Client: How does a nanobody grip a stretch of beta strands where greasy side chains lie among charged and polar ones? The target is an alpha-L-rhamnosidase family protein from Klebsiella, possibly a single domain.

Target sequence: MLSINYQTENIIVDHLPIMVCWSTNYPQKSFSIKVYKGAELVSLIAREGNNTIVTLDAISLQSFTSYTIEVLTHGDNGENNVFKNSFYDQ

Starting nanobody: EVKLVESGGGLVQPGGSLRLSCAASGSTSSLAFMGWYRQTPGKQRDLVADIQPFGGTSYGDSVKGRFTISRDNTKNTVYLQMNSLKPEDTAVYYCYGLTEELIKYWGQGTQVTVSS

Co-folded model of the target and the binder:
Amino acid sequence: MLSINYQTENIIVDHLPIMVCWSTNYPQKSFSIKVYKGAELVSLIAREGNNTIVTLDAISLQSFTSYTIEVLTHGDNGENNVFKNSFYDQ
Amino acid sequence: EVKLVESGGGLVQPGGSLRLSCAASGSTSSLAFMGWYRQTPGKQRDLVADIQPFGGTSYGDSVKGRFTISRDNTKNTVYLQMNSLKPEDTAVYYCYGLTEELIKYWGQGTQVTVSS
Repeated sequence: MLSINYQTENIIVDHLPIMVCWSTNYPQKSFSIKVYKGAELVSLIAREGNNTIVTLDAISLQSFTSYTIEVLTHGDNGENNVFKNSFYDQ
Repeated sequence: EVKLVESGGGLVQPGGSLRLSCAASGSTSSLAFMGWYRQTPGKQRDLVADIQPFGGTSYGDSVKGRFTISRDNTKNTVYLQMNSLKPEDTAVYYCYGLTEELIKYWGQGTQVTVSS
């Protein structure tokens, strides 16, 4: 499970699916998730709702490769946060 | 298919403002993000700002607090309000759209020049 709010080095994943989780300090209206390999965007999810756990199962990961994940959360009162983390697919 | 048309570029003095517009047409309901990249000669395109359909936004570090992206969903148009412009903001600004299938659409670009 990847927790995005707290940056943790050396996160290693073995197989899909990957559970991604976060928390907000406001009522969430929507979120998006971007996954990058270097500068290349390899996965994108954008949904309305208050979900704070999402499963990544529709992306192709390469072994021995580092990825960056960004979670954007948006609230009803215009709150807007971007959280970033990295993971390595073994 | 999506077509993106930019407008609003031009020459402006340092400290000035410009507003860019990007109108999207075609299969626009498939777009997850719309926004702006910029590019100087010999360099890669850099993210300036983007906006998702539900109002979430992100900005490049060099433009935070000076640029504001907004979207009019009824017109499928995104705007970039650029304030406190600096010579370093001189670039070709490209509108882009991005689907959940990771299909990218680019406009032709509009030149922004910040010079005295």

Consultant: It has to cover the greasy patches without burying polar groups unpartnered. All structures and binding effects here are computed, and would take experiments to confirm. Numbering is sequential along each chain, with no antibody scheme. Changed residues are the binder's, and the residues they touch are the target's. The template is the best design so far.

Client: Take Gln52 to Phe in CDR2 and Leu102 to Trp in CDR3. Gln52 hydrogen-bonds to Ser30 and Ser32, while Leu102 rests against Leu41, Val42 and Ser43. How would this variant fare against the starting design?

Consultant: Likely far worse. No reliable binding arrangement emerges. Phenylalanine cannot make those hydrogen bonds and tryptophan may be too bulky, so either could be responsible.

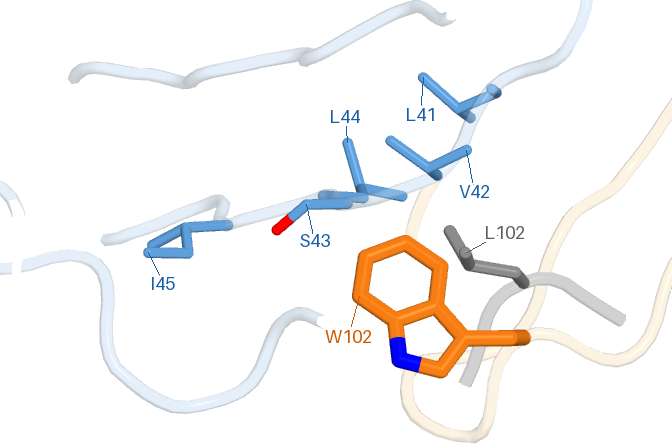
Leu102 to Trp, laid onto the earlier pose near target Leu41, Val42 and Ser43, with the old side chain gray, the new one orange and target residues blue. Dashes in these pictures mark polar contacts in a single prediction; the text follows the consensus of the predictions, so the two can differ.

Client: Would Gln52 to Met, Phe54 to Tyr and Ser58 to Tyr help or hurt? Besides Gln52's serine bonds, Phe54 lies against Ser30, Arg47 and Glu48, its backbone bonding to His74. Ser58 grazes Leu72 and Val82.

Consultant: They are predicted to hurt badly, leaving the placement uncertain. Lost hydrogen bonding and added bulk in CDR2 are both plausible causes.

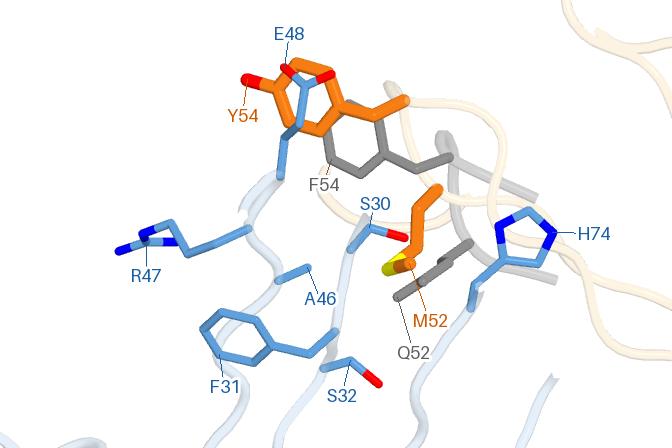
Phe54 to Tyr and Gln52 to Met, near target Ser30, Ser32, Arg47 and Glu48.

Client: Phe33 in CDR1 covers Ser32, Lys34 and Leu44, and Tyr96 in CDR3 just reaches Lys34. Do Phe33 to Tyr and Tyr96 to His enhance affinity?

Consultant: No, predicted affinity is diminished, with no dependable docking. The added hydroxyl may be awkward to bury, though the histidine could equally matter.

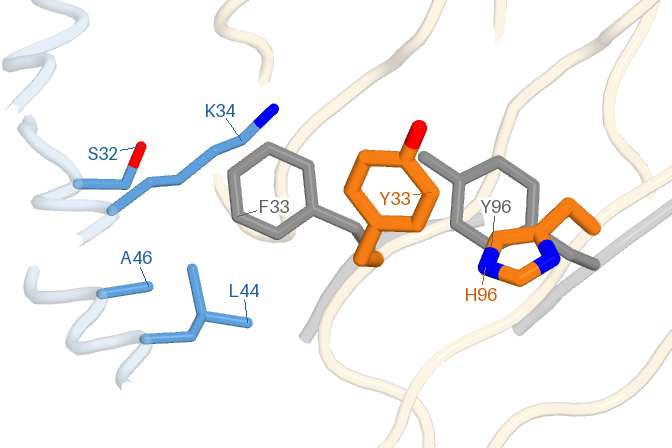
Phe33 to Tyr and Tyr96 to His, near target Ser32, Lys34 and Leu44.

Client: Gly56 in CDR2 skims Leu72, His74 and Asn80. Is Gly56 to Gln enhancing, neutral or detrimental?

Consultant: Strongly detrimental in the prediction, which finds no convincing complex. Glycine permits backbone angles that other residues resist, and this loop may need that freedom.

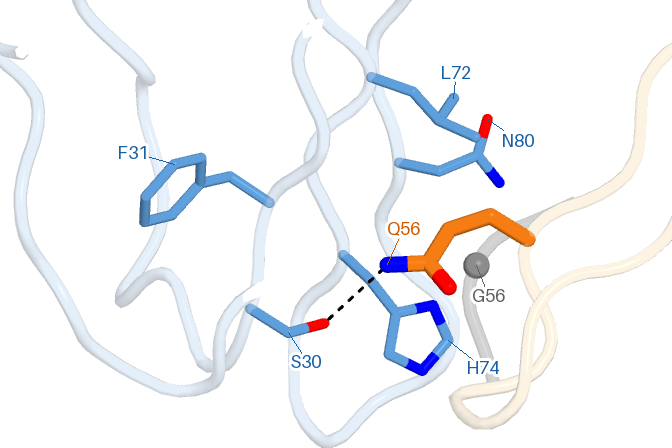
Gly56 to Gln, near target Leu72, His74 and Asn80.

Client: Asp50 in CDR2 forms a salt bridge with Lys34, and Leu102 meets the Leu41 to Ser43 stretch. How would Asp50 to Trp with Leu102 to Val fare?

Consultant: Likely far worse than the template, with no settled position. Tryptophan cannot balance the lysine's charge and valine has less reach, so both are suspects.

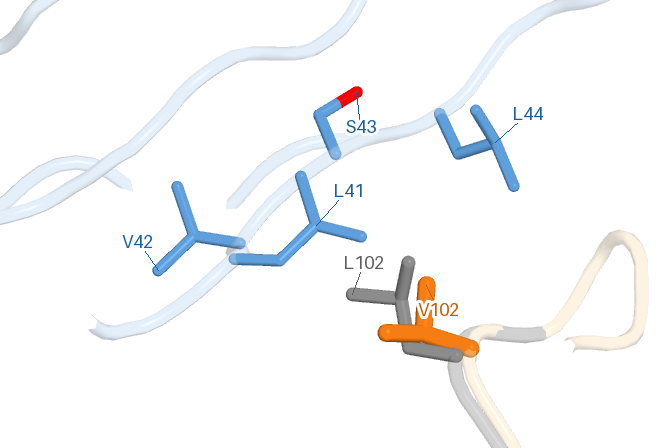
Leu102 to Val, laid onto the earlier pose near target Leu41, Val42 and Ser43.

Client: Pro53 in CDR2 has no lasting contact with the target. Would Pro53 to Ile help or hurt?

Consultant: It is predicted to help greatly, and becomes the template. Isoleucine also stays clear of the target, but binder Gln52 gains a bond to the Phe31 backbone and nestles against Ser32, while binder Glu100 meets Ile45. Removing proline's backbone constraint may let the loop settle better.

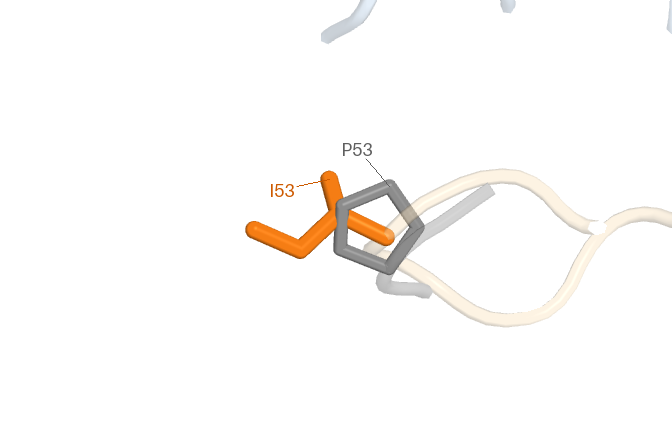
Pro53 to Ile, with no target residue close enough to be drawn.

Client: Next are Gln52 to Asp, Phe54 to Val and Thr57 to Ser. Gln52 bonds to Ser30 and Phe31; Phe54 spans Ser30, Ala46, Arg47 and Glu48; Thr57's backbone bonds to Asn80. Is affinity enhanced?

Consultant: No, the computed affinity is greatly diminished, and the docking is unresolved. All these side chains shrink, but this variant cannot show which matters.

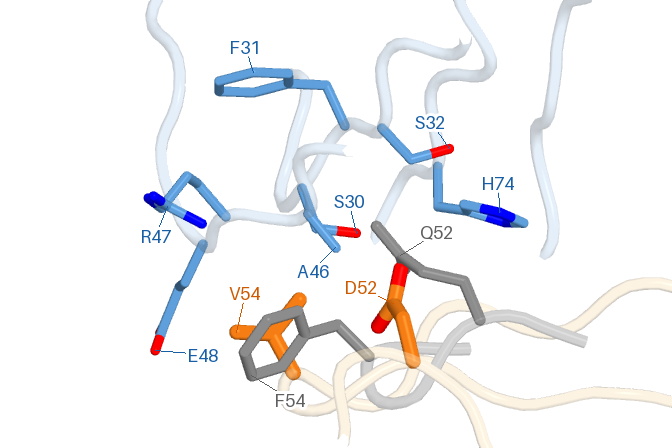
Phe54 to Val and Gln52 to Asp, near target Ser30, Phe31, Ala46 and Arg47.

Client: How would you classify Phe33 to Ile, replacing the ring over Ser32, Lys34 and Leu44?

Consultant: Predicted neutral, so the template stays. Isoleucine keeps only Leu44. Binder Gln52 trades its Phe31 bond for one to Ser32, binder Phe54 gains a backbone bond to Ser30, and binder Leu98 leaves Leu41. An aromatic ring seems dispensable here.

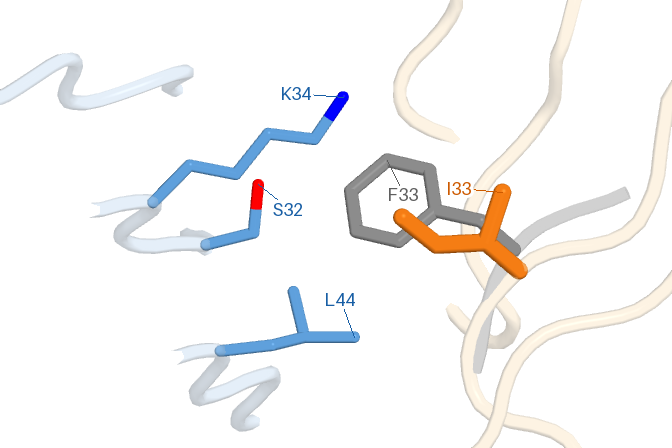
Phe33 to Ile, near target Ser32, Lys34 and Leu44.

Client: How would Phe54 to Val fare alone, given the ring's spread over Ser30, Ala46, Arg47 and Glu48?

Consultant: Likely far worse, with no trustworthy fit. In this template the ring's broad surface probably anchors the loop.

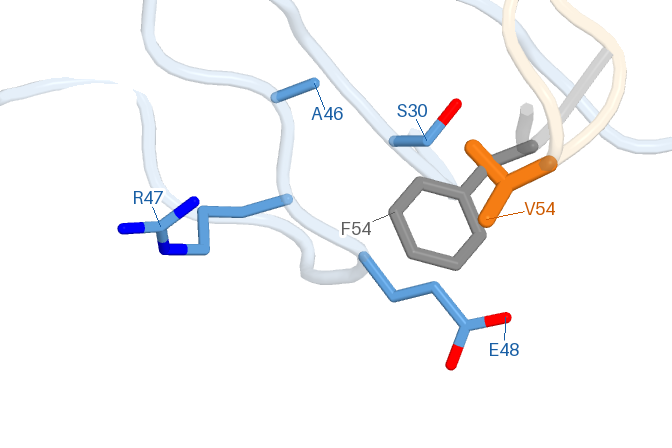
Phe54 to Val, near target Ser30, Ala46, Arg47 and Glu48.

Client: Would Phe54 to Val help or hurt together with Ser58 to Gly, which also removes a faint touch on Leu72 and Val82?

Consultant: The pair is expected to hurt severely, and its placement stays doubtful. Valine alone does that here, so glycine's own effect is hidden.

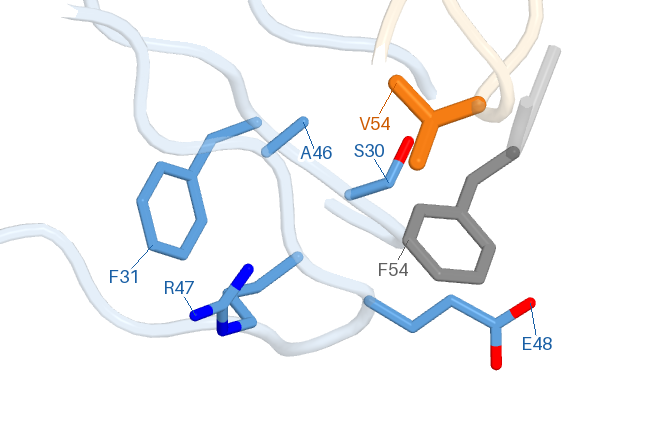
Phe54 to Val, near target Ser30, Phe31, Arg47 and Glu48.

Client: Do Gln52 to Asp and Thr57 to Ser enhance affinity? The old residues bond to Ser30 and Phe31, and to Asn80, respectively.

Consultant: Yes, predicted affinity is enhanced, and both enter the template. Asp52 hydrogen-bonds to Ser32, while Ser57 keeps the backbone bond to Asn80 and adds another. Short polar side chains may fit these partners better, though the credit cannot be divided. This also points to valine as the trouble when all three came together.

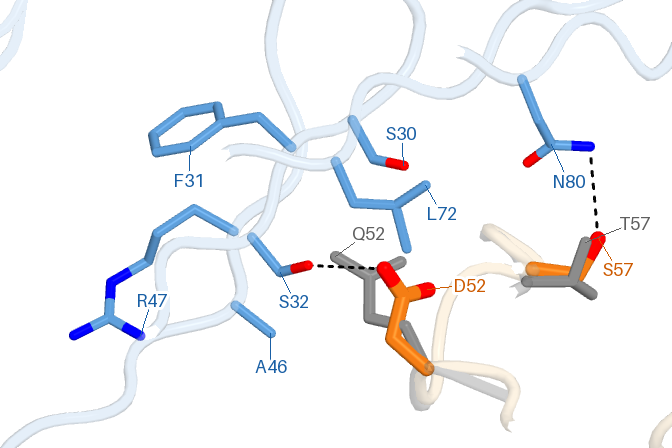
Gln52 to Asp and Thr57 to Ser, near target Ser30, Ser32 and Asn80.

Client: Classify Phe54 to Val with Leu98 to Ala. Phe54 still covers Ser30 and Ala46 through Glu48, and Leu98 in CDR3 leans on Leu41 and Leu44.

Consultant: Predicted to be highly detrimental, without a credible complex. Trimming both probably removes too much nonpolar contact.

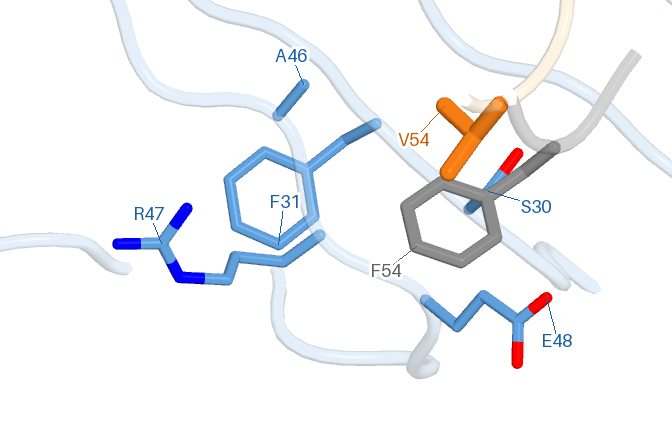
Phe54 to Val, near target Ser30, Ala46, Arg47 and Glu48.

Client: How would Gly55 to Asn, Gly56 to Asn and Glu100 to Gln fare? The glycines brush His74 and Asn80. Glu100 in CDR3 touches Ile45, bonds to the Ala46 backbone and forms a salt bridge with Arg47.

Consultant: Likely far worse, with the binder's position unclear. Restricting the loop and neutralizing Arg47's partner could each contribute.

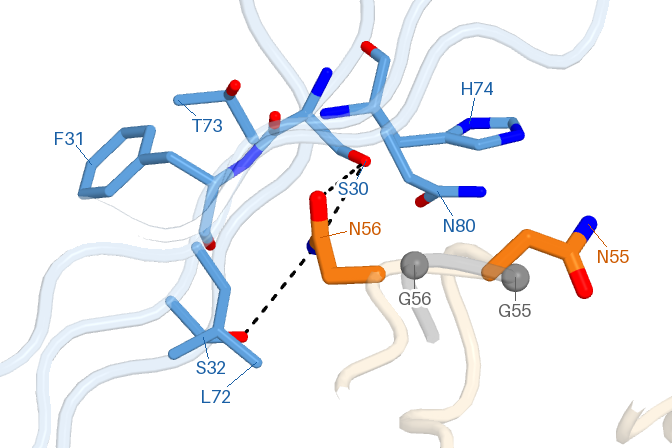
Gly56 to Asn and Gly55 to Asn, near target Leu72, His74 and Asn80.

Client: Would Asp50 to Ser and Leu102 to Ser help or hurt? They replace Lys34's charge partner and the cover over Leu41, Val42 and Ser43.

Consultant: They are predicted to hurt greatly, and no firm docking appears. Serine offers neither charge nor much greasy surface, but the two effects are entangled.

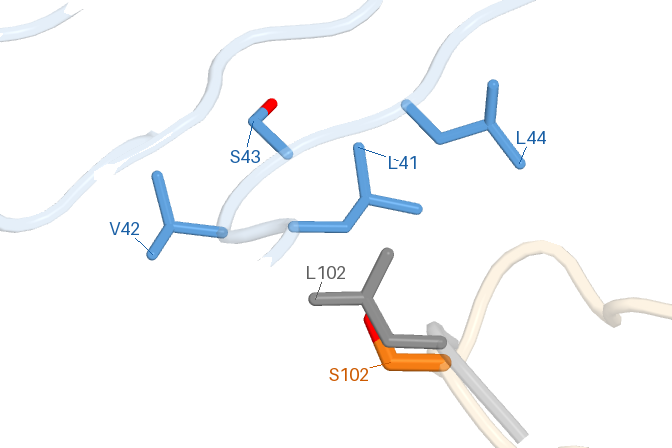
Leu102 to Ser, laid onto the earlier pose near target Leu41, Val42 and Ser43.

Client: Do Phe54 to Tyr and Gly56 to Asn enhance affinity? Phe54 has its usual patch around Arg47, and Gly56 lightly meets Leu72, His74 and Asn80.

Consultant: No, modelled affinity is greatly diminished. Yet Tyr54 keeps the ring's contacts, and Asn56 bonds to Ser30 and the His74 backbone while touching Phe31, Leu72 and Thr73. The contacts don't explain the drop; strain from losing glycine is one possibility.

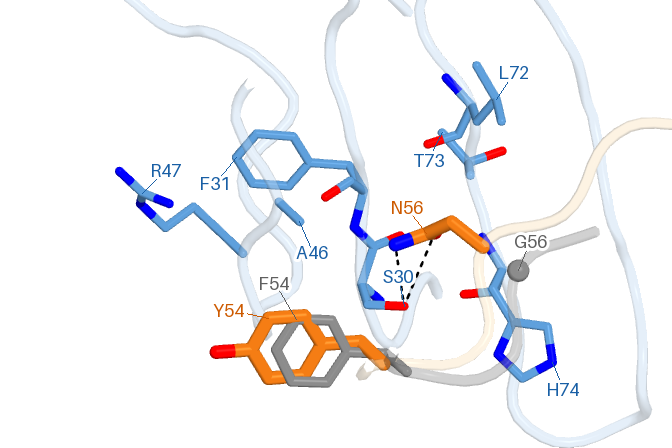
Phe54 to Tyr and Gly56 to Asn, near target Ser30, Arg47, Leu72 and His74.

Client: Classify Phe33 to Ile, Phe54 to Val and Leu102 to Met together. The old residues cover Ser32, Lys34 and Leu44; Ser30 and Ala46 through Glu48; and Leu41 through Ser43, respectively.

Consultant: Predicted enhancing, and all three join the template. The nanobody repositions: Ile33 meets Lys34, Leu41 and Leu44, Val54 retains Ser30, Ala46 and Arg47, and Met102 touches Val42. The binder's framework joins in, with Tyr37 bonding to the Ala39 backbone and Leu47 resting on Tyr36. Binder Ser57 loses its backbone bond to Asn80, Leu98 leaves Leu44, and Glu100 leaves Ile45. The new seating may be why valine now works, but no single change can claim the gain.

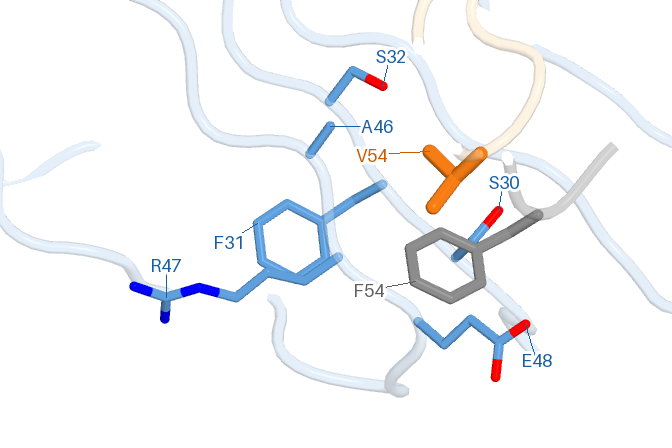
Phe54 to Val, near target Ser30, Ala46, Arg47 and Glu48.

Client: How would Met102 to Pro fare, given methionine's contact with Val42?

Consultant: Likely worse than the template. Proline hardly reaches Val42, and binder Asp61 loses its salt bridge with Lys84. Binder Ala32 gains Leu44 and binder Tyr37 gains Glu40 and Leu41, apparently without compensating. Proline may be too short or too rigid.

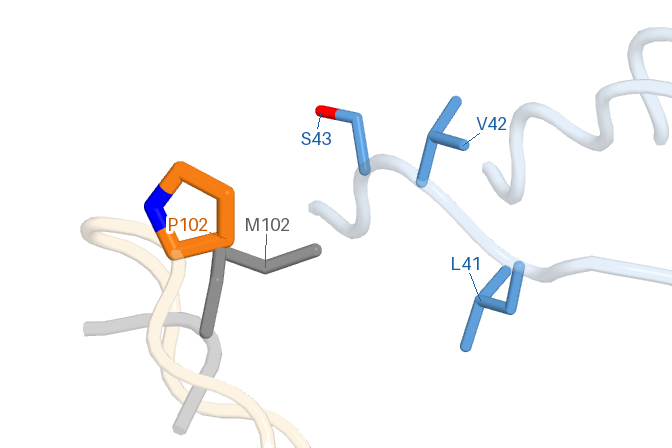
Met102 to Pro, near target Leu41, Val42 and Ser43.

Client: Gly56 now bonds to Lys34 through its backbone, and Ser58 bonds to Lys34 and Glu70. Would Gly56 to Tyr with Ser58 to Asp help or hurt?

Consultant: The prediction is that they hurt badly, with no clear bound arrangement. Tyrosine may distort the loop, and aspartate may repel Glu70.

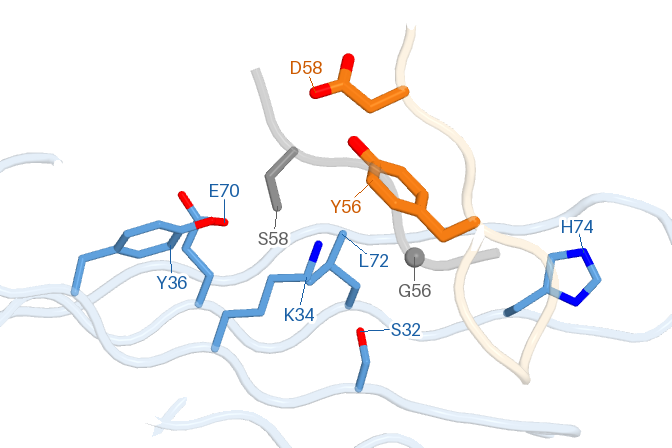
Gly56 to Tyr and Ser58 to Asp, near target Lys34, Tyr36 and Glu70.

Client: Asp52 bonds to Ser32 and touches Leu44 and Ala46, while Tyr96 grazes Leu41. Do Asp52 to Phe and Tyr96 to Leu enhance affinity?

Consultant: No, expected affinity is greatly diminished. Phe52 lies against Ser32, Lys34, Ala46 and Leu72 without the hydrogen bond, and Leu96 makes no consistent contact. The binder moves, regaining backbone bonds to Ser30 and Asn80, but its Ile33 loses Lys34 and Leu41, and its Tyr37 loses the Ala39 bond. The ring may pry it from the better seating, though Leu96 could contribute.

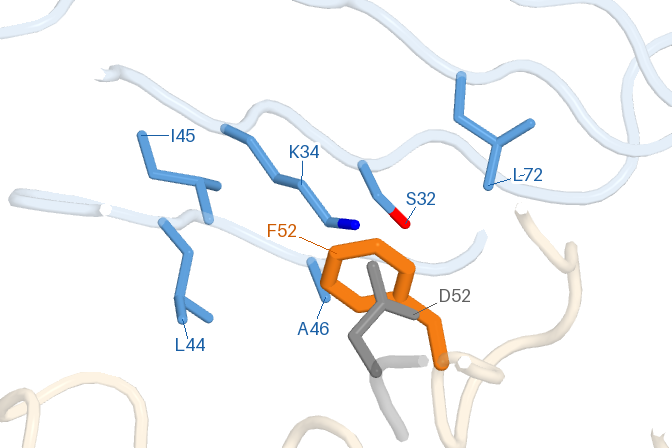
Asp52 to Phe, near target Ser32, Lys34, Ala46 and Leu72.

Client: Which design is best overall?

Consultant: The one carrying Phe33 to Ile, Gln52 to Asp, Pro53 to Ile, Phe54 to Val, Thr57 to Ser and Leu102 to Met. It is predicted to bind far better than the start, with a confidently modelled interface.

Final sequence: EVKLVESGGGLVQPGGSLRLSCAASGSTSSLAIMGWYRQTPGKQRDLVADIDIVGGSSYGDSVKGRFTISRDNTKNTVYLQMNSLKPEDTAVYYCYGLTEEMIKYWGQGTQVTVSS

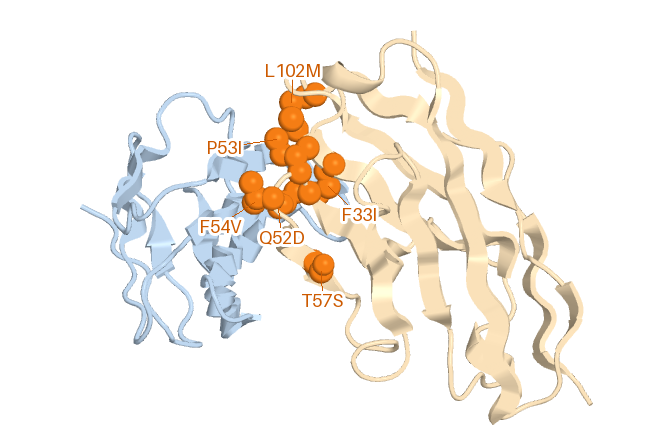
The whole final complex, with the target pale blue, the binder pale orange and side chains that differ from the start as orange spheres.

Client: So what does this target want from a binder?

Consultant: The predictions favor polar partners around target Lys34: binder Asp50 for its charge, with Ser58 and the Gly56 backbone for hydrogen bonds. Target Ser32 suits a short polar partner such as binder Asp52. The greasy patch of target Leu41, Val42 and Leu44 suits aliphatic side chains, here binder Ile33, Leu98 and Met102. At the edges, binder Tyr37 and Leu47 meet target Ala39 and Tyr36, while binder Asp61 and Lys104 pair with target Lys84 and Glu40.

Within the binder, the predictions favor isoleucine over proline at 53 and keeping glycine at 56. They argue against proline at 102 and, from combined changes only, against nonpolar residues at 52 or losing Asp50. Position 54 suits a hydrophobic side chain, but avoid shrinking it in isolation: valine is favored only alongside Ile33 and Met102.